User: Which surface of the target does this antibody Fv cover? The target is an antibiotic biosynthesis monooxygenase from Actinomycetota, possibly a single domain of it.

Target: MIIVAGHLTVAAHDRANYLDSCRDVVSRARSASGCIEYALGADLLEPDRINVLEMWTTRSALDDFRGDGPVDDLTARILAIDVREFECERS

Starting design: VH: QVQLVQSGAEVKKPGASVKVSCKASGYTKSLDYIHWVRQAPGQGLEWMGRINLNGSIIKYAPRLQDRVTMTRDTSTSTVYMELSSLRSEDTAVYYCARELYLIFYYIGGLDYWGQGTTVTVSS VL: DVVMTQSPLSLPVTLGQPASISCKSSQSLLRSNGNTSLNWFQQRPGQSPRRLIYKASNRASGVPDRFSGSGSGTDFTLKISRVEAEDVGVYYCMQYREDPYTFGQGTRLEIK

Modelled complex:
């Protein structure tokens, strides 16, 4: 199982519009084979922060989902990324 | 622009260990992977494994998994590859190489390579 | 392991003439998203490998347009439309569809 967790930083005035632009990515992720969890959320306290949580059954499932994603302005509008990946065993 | 700078050449005896460093600088992302690939004199390329710059994911080539250890120091964006129980056939140039991995986008493959570290194992 | 087989292993070419290098994989490199997990690298004498092509057919940034990649599934080709003196070196294909990542044996390109 792969866990992806952390946060993104965007312009504070752009965060709401940015999250609206992410609706299709989140919907596609949640419908993708091997996706257990996919969430992007506005941080409660920091106006420029978006919290990230993803859970995938396999690395291949995650790679396939990302490999055909659009590289449009969603990536370009990110000012900073502090997101980490972990491989976990269920126990 | 990404740069991968490796530690200097090493001369070792059979049975010893070697630890090679790779420091990443420039445009690197928290999800990126550093791979290790080696090349014996006059030979082709052999993948040894990968480690992500942040997080806990490490994968080793099955043929080397008993002898290779990869570690990282996230504060300096440096990864290390240690190969133990050295044999003469481990004489090679050892490269680190980056695999770009973005939160929404993954194309894969090895885009930037370090300058290489020559390891000579001789008795 | 996915076996990568290159041909020819030695390729002498006259300056200004085309060159073609074949790479075959023992398994399909096609992913479920339609991408093909194949790189081509150039290694000039005394240098580190340099990525030329990613996803089988996409030229990397800064690579001259005389280089092109084609193929899908298990059969791949690297073409150089007009060989220049600076193209001397060894060319490798690599699959990254599954672990371990594996390379072809290399094709040594030389000027006649």
């Amino acid at each position: 199982m792969i866990i992806v967790a952390g946060h993104l930083t965007v312009a504070a005035h752009d965060r709401a519009n940015y999250l609206d632009s992410c609706r299709d990515v989140v919907s596609r992720a949640r419908s993708a084979s091997g996706c257990i969890e996919y969430a992007l959320g506005a941080d409660l306290l920091e106006p420029d922060r978006i919290n990230v949580l993803e859970m995938w059954t396999t690395r291949s499932a995650l790679d396939d989902f990302r490999g055909d994603g659009p590289v449009d302005d969603l990536t370009a509008r990110i000012l900073a990324i502090d997101v980490r990946e972990f491989e976990c065993e269920r126990s | 622009q990404v740069q991968l700078v490796q530690s200097g050449a090493e001369v070792k005896k059979p049975g010893a260990s070697v630890k090679v460093s790779c420091k990443a600088s420039g445009y690197t992302k928290s999800l990126d992977y550093i791979h290790w690939v080696r090349q014996a004199p006059g030979q082709g390329l052999e993948w040894m494994g990968r480690i992500n710059l942040n997080g806990s994911i490490i994968k080793y080539a099955p043929r080397l998994q008993d002898r290779v250890t990869m570690t990282r120091d996230t504060s300096t964006s440096t990864v290390y590859m240690e190969l133990s129980s050295l044999r003469s056939e481990d004489t090679a140039v050892y490269y680190c190489a980056r695999e770009l991995y973005l939160i929404f986008y993954y194309i894969g493959g090895l885009d930037y390579w370090g300058q290489g570290t020559t390891v000579t194992v001789s008795s | 392991d996915v076996v990568m087989t290159q041909s020819p292993l030695s390729l002498p070419v006259t300056l200004g003439q085309p060159a073609s290098i074949s790479c075959k994989s023992s398994q399909s490199l096609l992913r479920s998203n339609g991408n093909t997990s194949l790189n081509w690298f150039q290694q000039r004498p005394g240098q580190s490998p340099r990525r030329l092509i990613y996803k089988a057919s996409n030229r990397a940034s800064g690579v001259p347009d005389r280089f092109s990649g084609s193929g899908s599934g298990t059969d791949f080709t690297l073409k150089i439309s007009r060989v220049e003196a600076e193209d001397v070196g060894v060319y490798y294909c690599m699959q990254y569809r599954e672990d371990p990542y594996t390379f072809g044996q290399g094709t040594r390109l030389e000027i006649k």

Advisor: It covers a helix and loop from R59 to V71, a strand from V83 to E87, and a hydrophobic patch around V25 and L40. VH meets all three, while VL sits near D64. Numbering is sequential along each chain, and residues without a VH or VL label belong to the target. All structures and outcomes here come from comparing computed models, not from measurement.

User: Call the best design so far the template. Is the VH S56T variant affinity-enhancing, affinity-reducing or neutral?

Advisor: Neutral, as predicted, so the template stays. This CDR-H2 serine makes a backbone hydrogen bond with target E85. Threonine, with its extra methyl, rests against F86 instead, apparently an even trade.

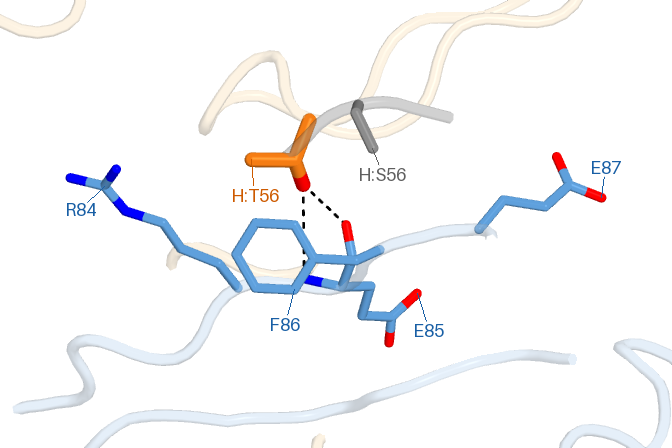
VH S56T near target R84 to E87, with the old side chain gray, the new one orange and the target blue. Only one of the repeated predictions is pictured each time, with dashes for its possible hydrogen bonds; the text counts only contacts that most of the models share.

User: Imagine the template with only VH L102G and VH I103L added. How does its affinity compare?

Advisor: Predicted affinity is comparable, and neither mutation is kept. In CDR-H3, VH G102 gains a backbone hydrogen bond to target R66, while VH L103 keeps its own and reaches L8. VH K29 gains a bond to I78, but other CDR-H1 contacts with V83 and R84 disappear, perhaps offsetting the gains.

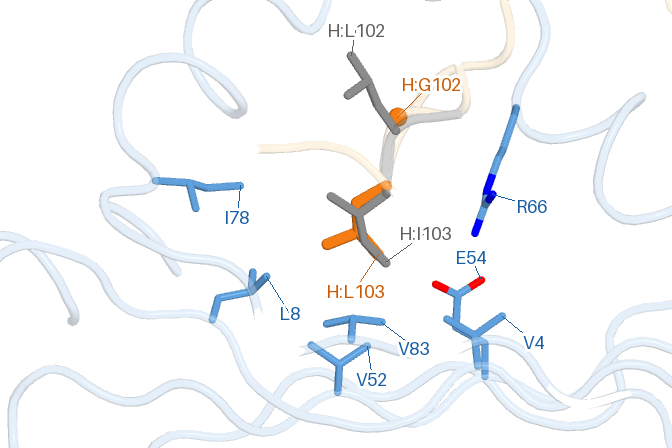
VH L102G and VH I103L near target L8, R66 and V83.

User: Do VH T28S and VH I107P strengthen the binder's hold?

Advisor: Yes, predicted binding strengthens, and this becomes the template. Neither position touches the target steadily, before or after. In CDR-H1, VH K29 now lies against target I78 and bonds to its backbone, while VH S30 loses its bond to V83 and VH L31 leaves R84. Proline may restrain CDR-H3, but the two mutations' shares cannot be separated.

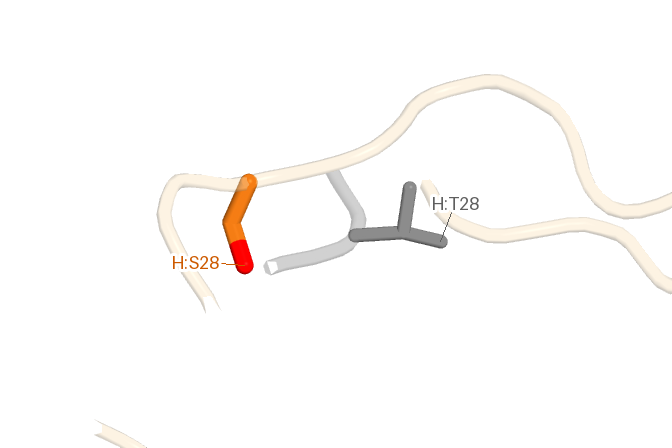
VH T28S, with the old binder overlaid on the new pose and no target residue close enough to draw.

User: Assess whether VH R50D, VH Y101F, VH F104G and VL Y101V damage binding.

Advisor: They do; modelled binding suffers greatly, and the template stands. VH Y101F removes the hydroxyl and the hydrogen bond to target D63, retaining only packing against R66. VH F104G removes the ring that covers V25, L40 and L74. The other two positions have no lasting contact, so these CDR-H3 losses are the likeliest cause.

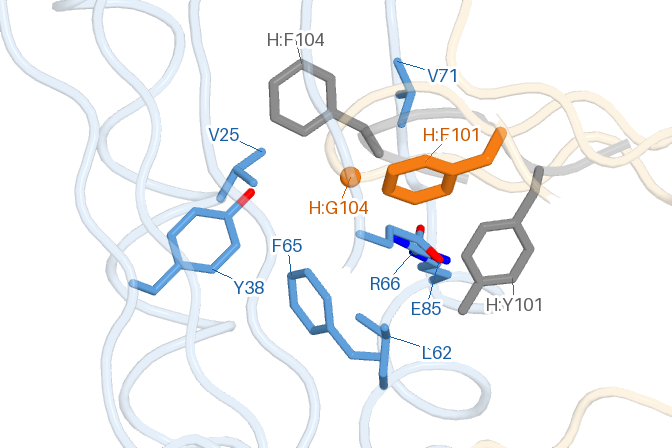
VH F104G and VH Y101F near target V25, L62, R66 and E85.

User: Say what VH L31I, VH I103D, VH Y106R and VL N33Y do to the interaction.

Advisor: They are predicted to loosen it severely and are discarded. The variant has no reliable placement, so only the old contacts offer clues. VH L31 lies against target V83 and E85, VH I103 and VH Y106 bond to R66 through their backbones, and VL N33 bonds to D64. Putting two charges into a largely hydrophobic loop may be costly.

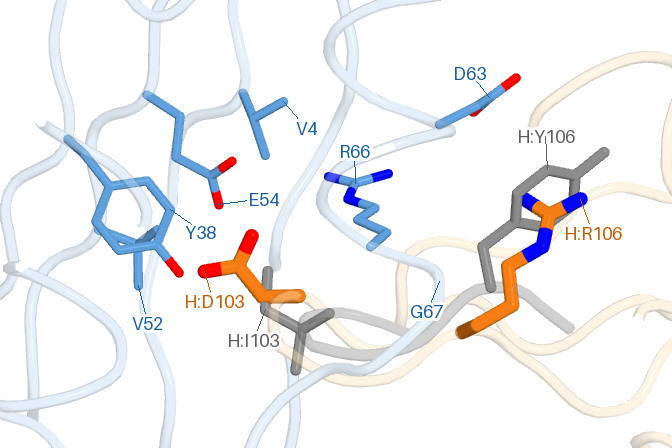
VH I103D and VH Y106R in an uncertain pose near target E54, D63 and R66.

User: Judge the VH L53K variant: does binding drop?

Advisor: No, computed binding climbs, and the mutation joins the template. Neither leucine nor lysine makes a stable contact from this CDR-H2 position. Elsewhere, VH Y33 gains packing against target R59, and VH N54 against R84. The benefit looks indirect, and lysine's charge may also suit this acidic target.

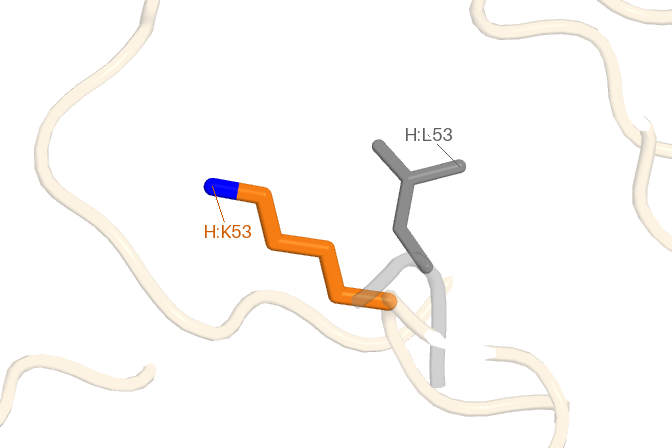
VH L53K, with no target residue near enough to show.

User: How would you classify VH N52D with VL R31G?

Advisor: Affinity-reducing in the prediction, so both are left out. VH N52 bonds to the backbone of target E85, whereas aspartate loses that bond and puts like charges together. Glycine gives up VL R31's salt bridge with D64 and hydrogen bond to S60. VL R97 picks up a bridge to D64, apparently without making up the difference.

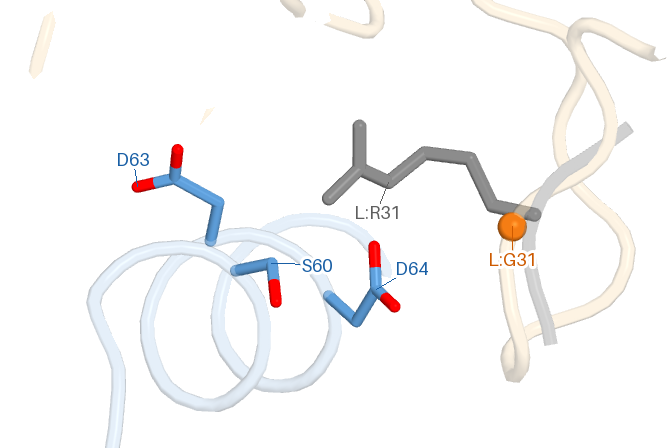
VL R31G near target S60, D63 and D64.

User: Picture a variant with VH K29Y, VH L31V, VH F104V and VL N33F. How does it compare with the template?

Advisor: Its expected affinity is far lower, and it is set aside. No dependable pose emerges. In the template, VH K29 bonds to the backbone of target A76 and I78, and VL N33 to that of D64, which aromatic replacements may disrupt. The valines also shrink side chains that cover V83 and the hydrophobic patch. Any of these could contribute.

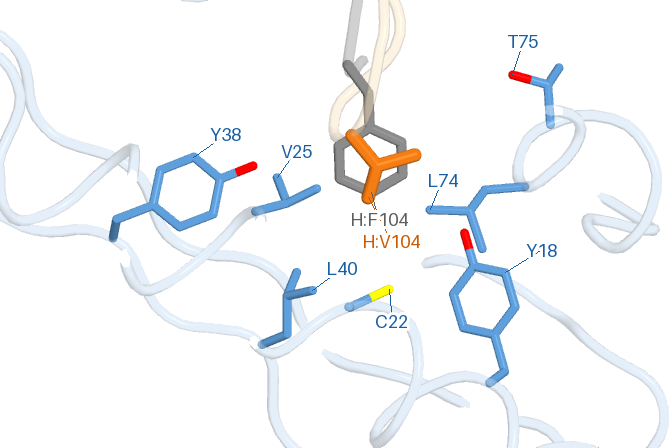
VH F104V in an uncertain pose near target V25, L40 and L74.

User: Do VH K29F, VH S30T, VH I57T and VL N33S strengthen the hold?

Advisor: No, predicted binding gets much weaker, and the template is unchanged. The new contacts are too uncertain to read. Phenylalanine cannot donate hydrogen bonds from its side chain as VH K29 can, and threonine offers less hydrophobic surface than VH I57 lays along target E85 to E87. VH S30 only grazes I81, while VL N33 meets D64 and D68. No single cause is isolated.

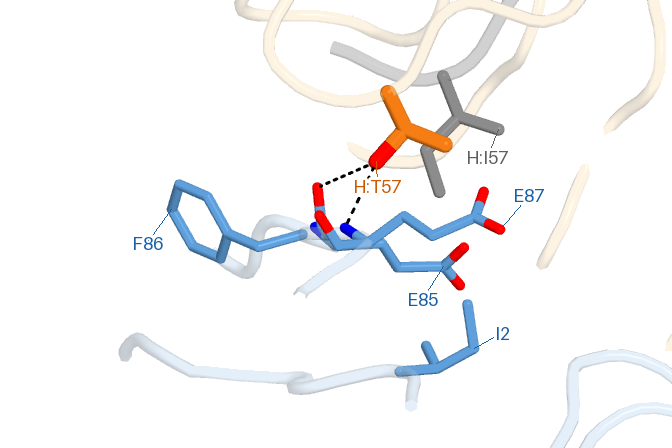
VH I57T, tentatively placed near target I2, E85, F86 and E87.

User: Does combining VH S28K, VH S56T, VH I103L and VL N33S damage binding?

Advisor: It doesn't; modelled binding is stable, and the template stays. VH K28 merely brushes target I81, VH T56 preserves the contacts with E85 and F86, and VH L103 adds L8. VL S33 still touches D64 but loses the hydrogen bond and the contact with D68. These small changes seem to balance.

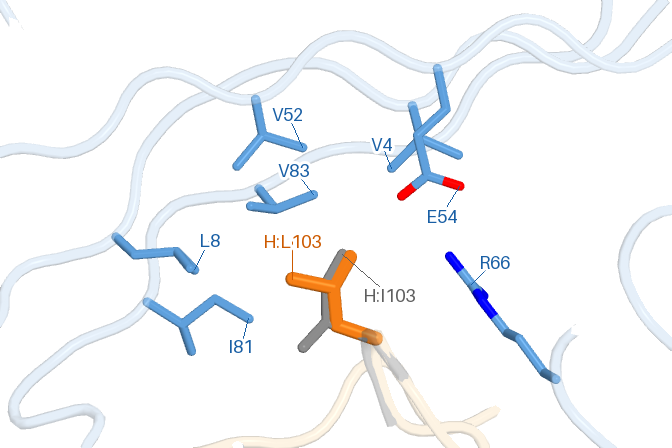
VH I103L near target V4, L8, V52 and R66.

User: What do just VH I103L and VL N33S do to the interaction?

Advisor: Nothing notable; it is predicted to hold, and neither is adopted. Leucine again reaches target L8 and keeps the backbone bond to R66, while serine again loses the bond to D64. Since VL N33S is tolerated here, the large loss in the variant carrying VH K29F more likely involves its VH mutations.

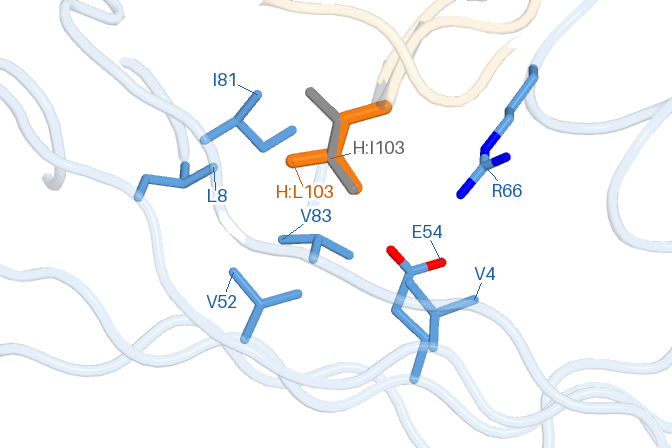
VH I103L near target L8, R66, I81 and V83.

User: Judge VH Y33Q, VH R50K, VH S56I and VH L102I together: does binding drop?

Advisor: Yes, predicted binding drops steeply, so none carries forward. In the template, VH Y33 bonds to target R59, VH R50 sits near that same positive charge, VH S56 bonds to E85, and VH L102 skims R66. Isoleucine lacks VH S56's hydroxyl, which may matter, but without a trustworthy pose the contacts cannot settle it.

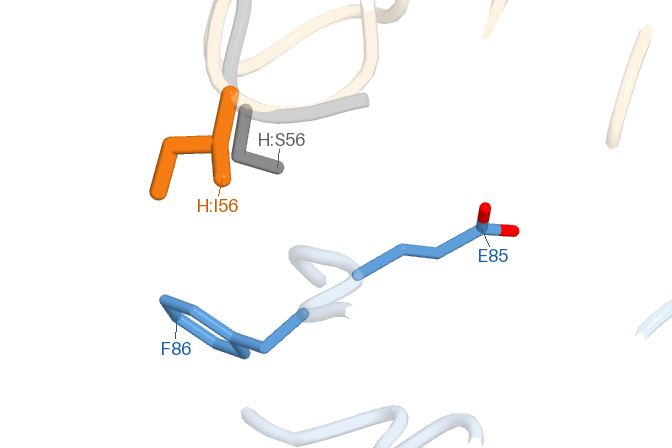
VH S56I, tentatively placed beside target E85 and F86.

User: Classify the variant with VH S28K, VH L102S, VH I103Y and VH Y106Q.

Advisor: Strongly affinity-reducing, by prediction, and it is not kept. VH Y103 gains packing against target L8, V52 and V83 and a hydrogen bond to E54. However, VH Q106 loses the contact with D63 and the backbone bond with R66, and VH Y101 loses its bond to D63. The other two mutated positions make little or no contact. The added bulk may disturb CDR-H3, or the lost ring may outweigh the gains.

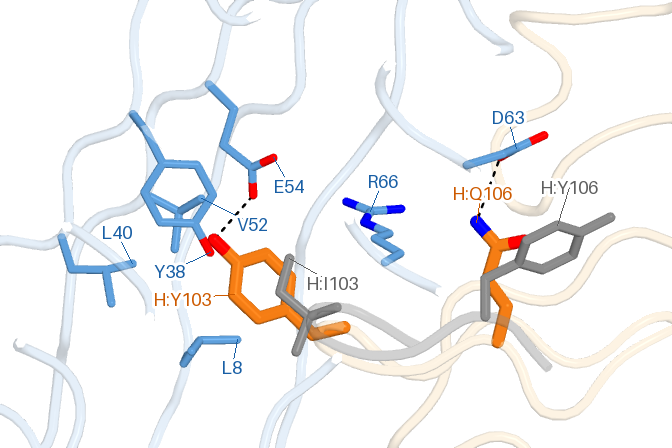
VH I103Y and VH Y106Q near target L8, E54, D63 and R66.

User: Suppose only VH Y33Q differs from the template. How does affinity compare?

Advisor: Computed affinity is roughly unchanged, so tyrosine stays. Glutamine keeps the hydrogen bond to target R59 without the ring's packing, and VH Y101 gains a bond to R66 while losing packing against D63. A polar partner for R59 seems sufficient, and this mutation alone does not explain the earlier steep drop.

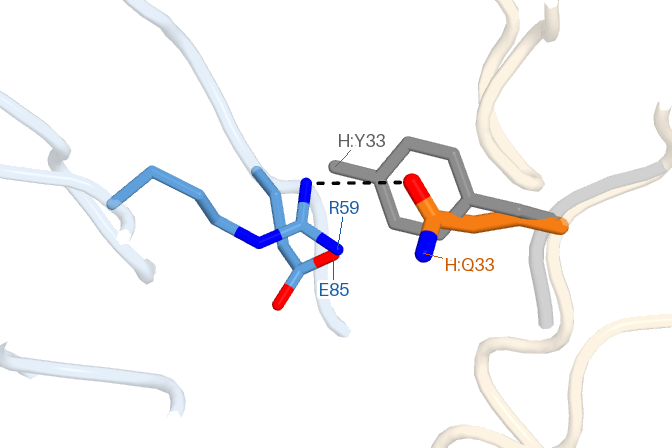
VH Y33Q near target R59 and E85.

User: Do VH N52D and VL N33W strengthen the hold?

Advisor: No, modelled binding weakens, and the template remains. Tryptophan lies against target A32, D64 and D68 but loses the hydrogen bond to D64. Aspartate again forfeits the bond to E85's backbone. Both variants containing VH N52D fare worse, which casts suspicion on it, though it never appears alone.

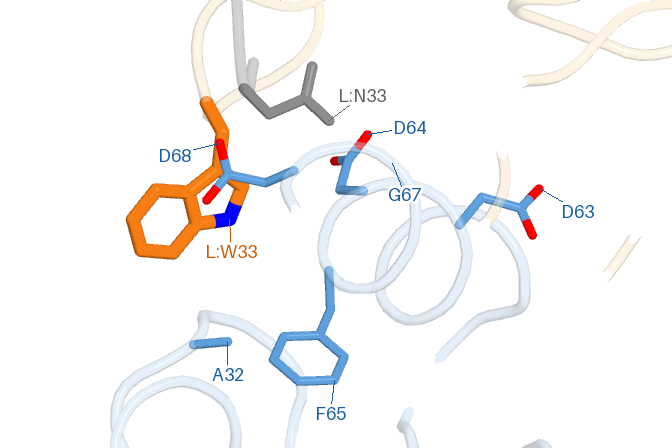
VL N33W near target A32, D64 and D68.

User: Assess whether VH S56T, VH I58T, VH L100R and VH Y105T damage binding.

Advisor: They don't; predicted binding improves, and all four enter the template. VH T56 keeps the contacts with target E85 and F86, while VH positions 58 and 100 have no steady contact before or after. VH T105 gives up tyrosine's packing against G69 and V71, yet its neighbours gain: VH Y101 meets R59, VH L102 bonds to R66 through its backbone, and VH I103 reaches V83. CDR-H3 may settle better, though no single mutation earns the credit.

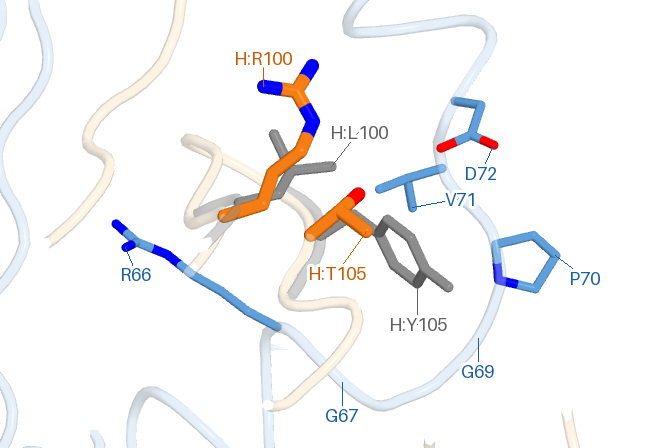
VH Y105T and VH L100R near target R66, G69 and V71.

User: Which design is best overall?

Advisor: This latest template, which is predicted to bind far better than the start. It carries VH T28S, VH L53K, VH S56T, VH I58T, VH L100R, VH Y105T and VH I107P, with VL unchanged.

Final design: VH: QVQLVQSGAEVKKPGASVKVSCKASGYSKSLDYIHWVRQAPGQGLEWMGRINKNGTITKYAPRLQDRVTMTRDTSTSTVYMELSSLRSEDTAVYYCARERYLIFTYPGGLDYWGQGTTVTVSS VL: DVVMTQSPLSLPVTLGQPASISCKSSQSLLRSNGNTSLNWFQQRPGQSPRRLIYKASNRASGVPDRFSGSGSGTDFTLKISRVEAEDVGVYYCMQYREDPYTFGQGTRLEIK

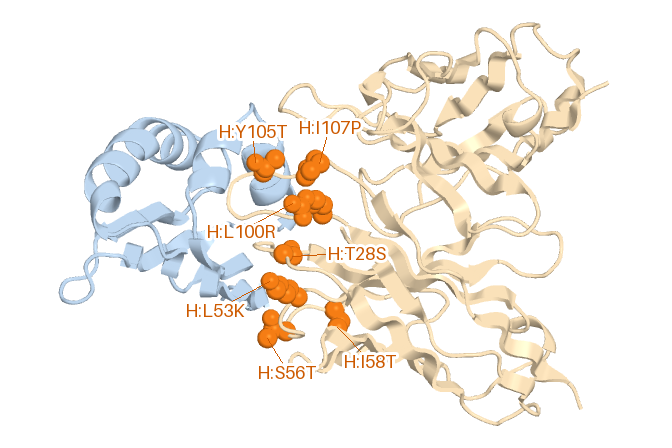
The final complex, with the target pale blue, the binder pale orange and side chains changed from the start as orange spheres.

User: What does this target want from a binder?

Advisor: In CDR-H3, the predictions favor a large hydrophobic side chain at VH 104 for target V25, L40 and L74, tyrosines at VH 101 and VH 106 against the helix, and backbone hydrogen bonds to R66. Along the strand, they favor neutral hydrogen bonders at VH 52, VH 54 and VH 56 for E85's backbone, flanked by hydrophobic VH L31 and VH I57, with VH K29 reaching I78. Charges pair VL R31 with D64, VH K59 with E87, and VH E99 with R59.

VH Y33Q, VH I103L and VL N33S appear tolerated, and the predicted gains mostly accompany mutations outside direct contact. The predictions argue against shrinking the rings at VH 104 or VH 106, placing an acid beside E85, or making VH 29 aromatic, although each warning rests on variants with several mutations.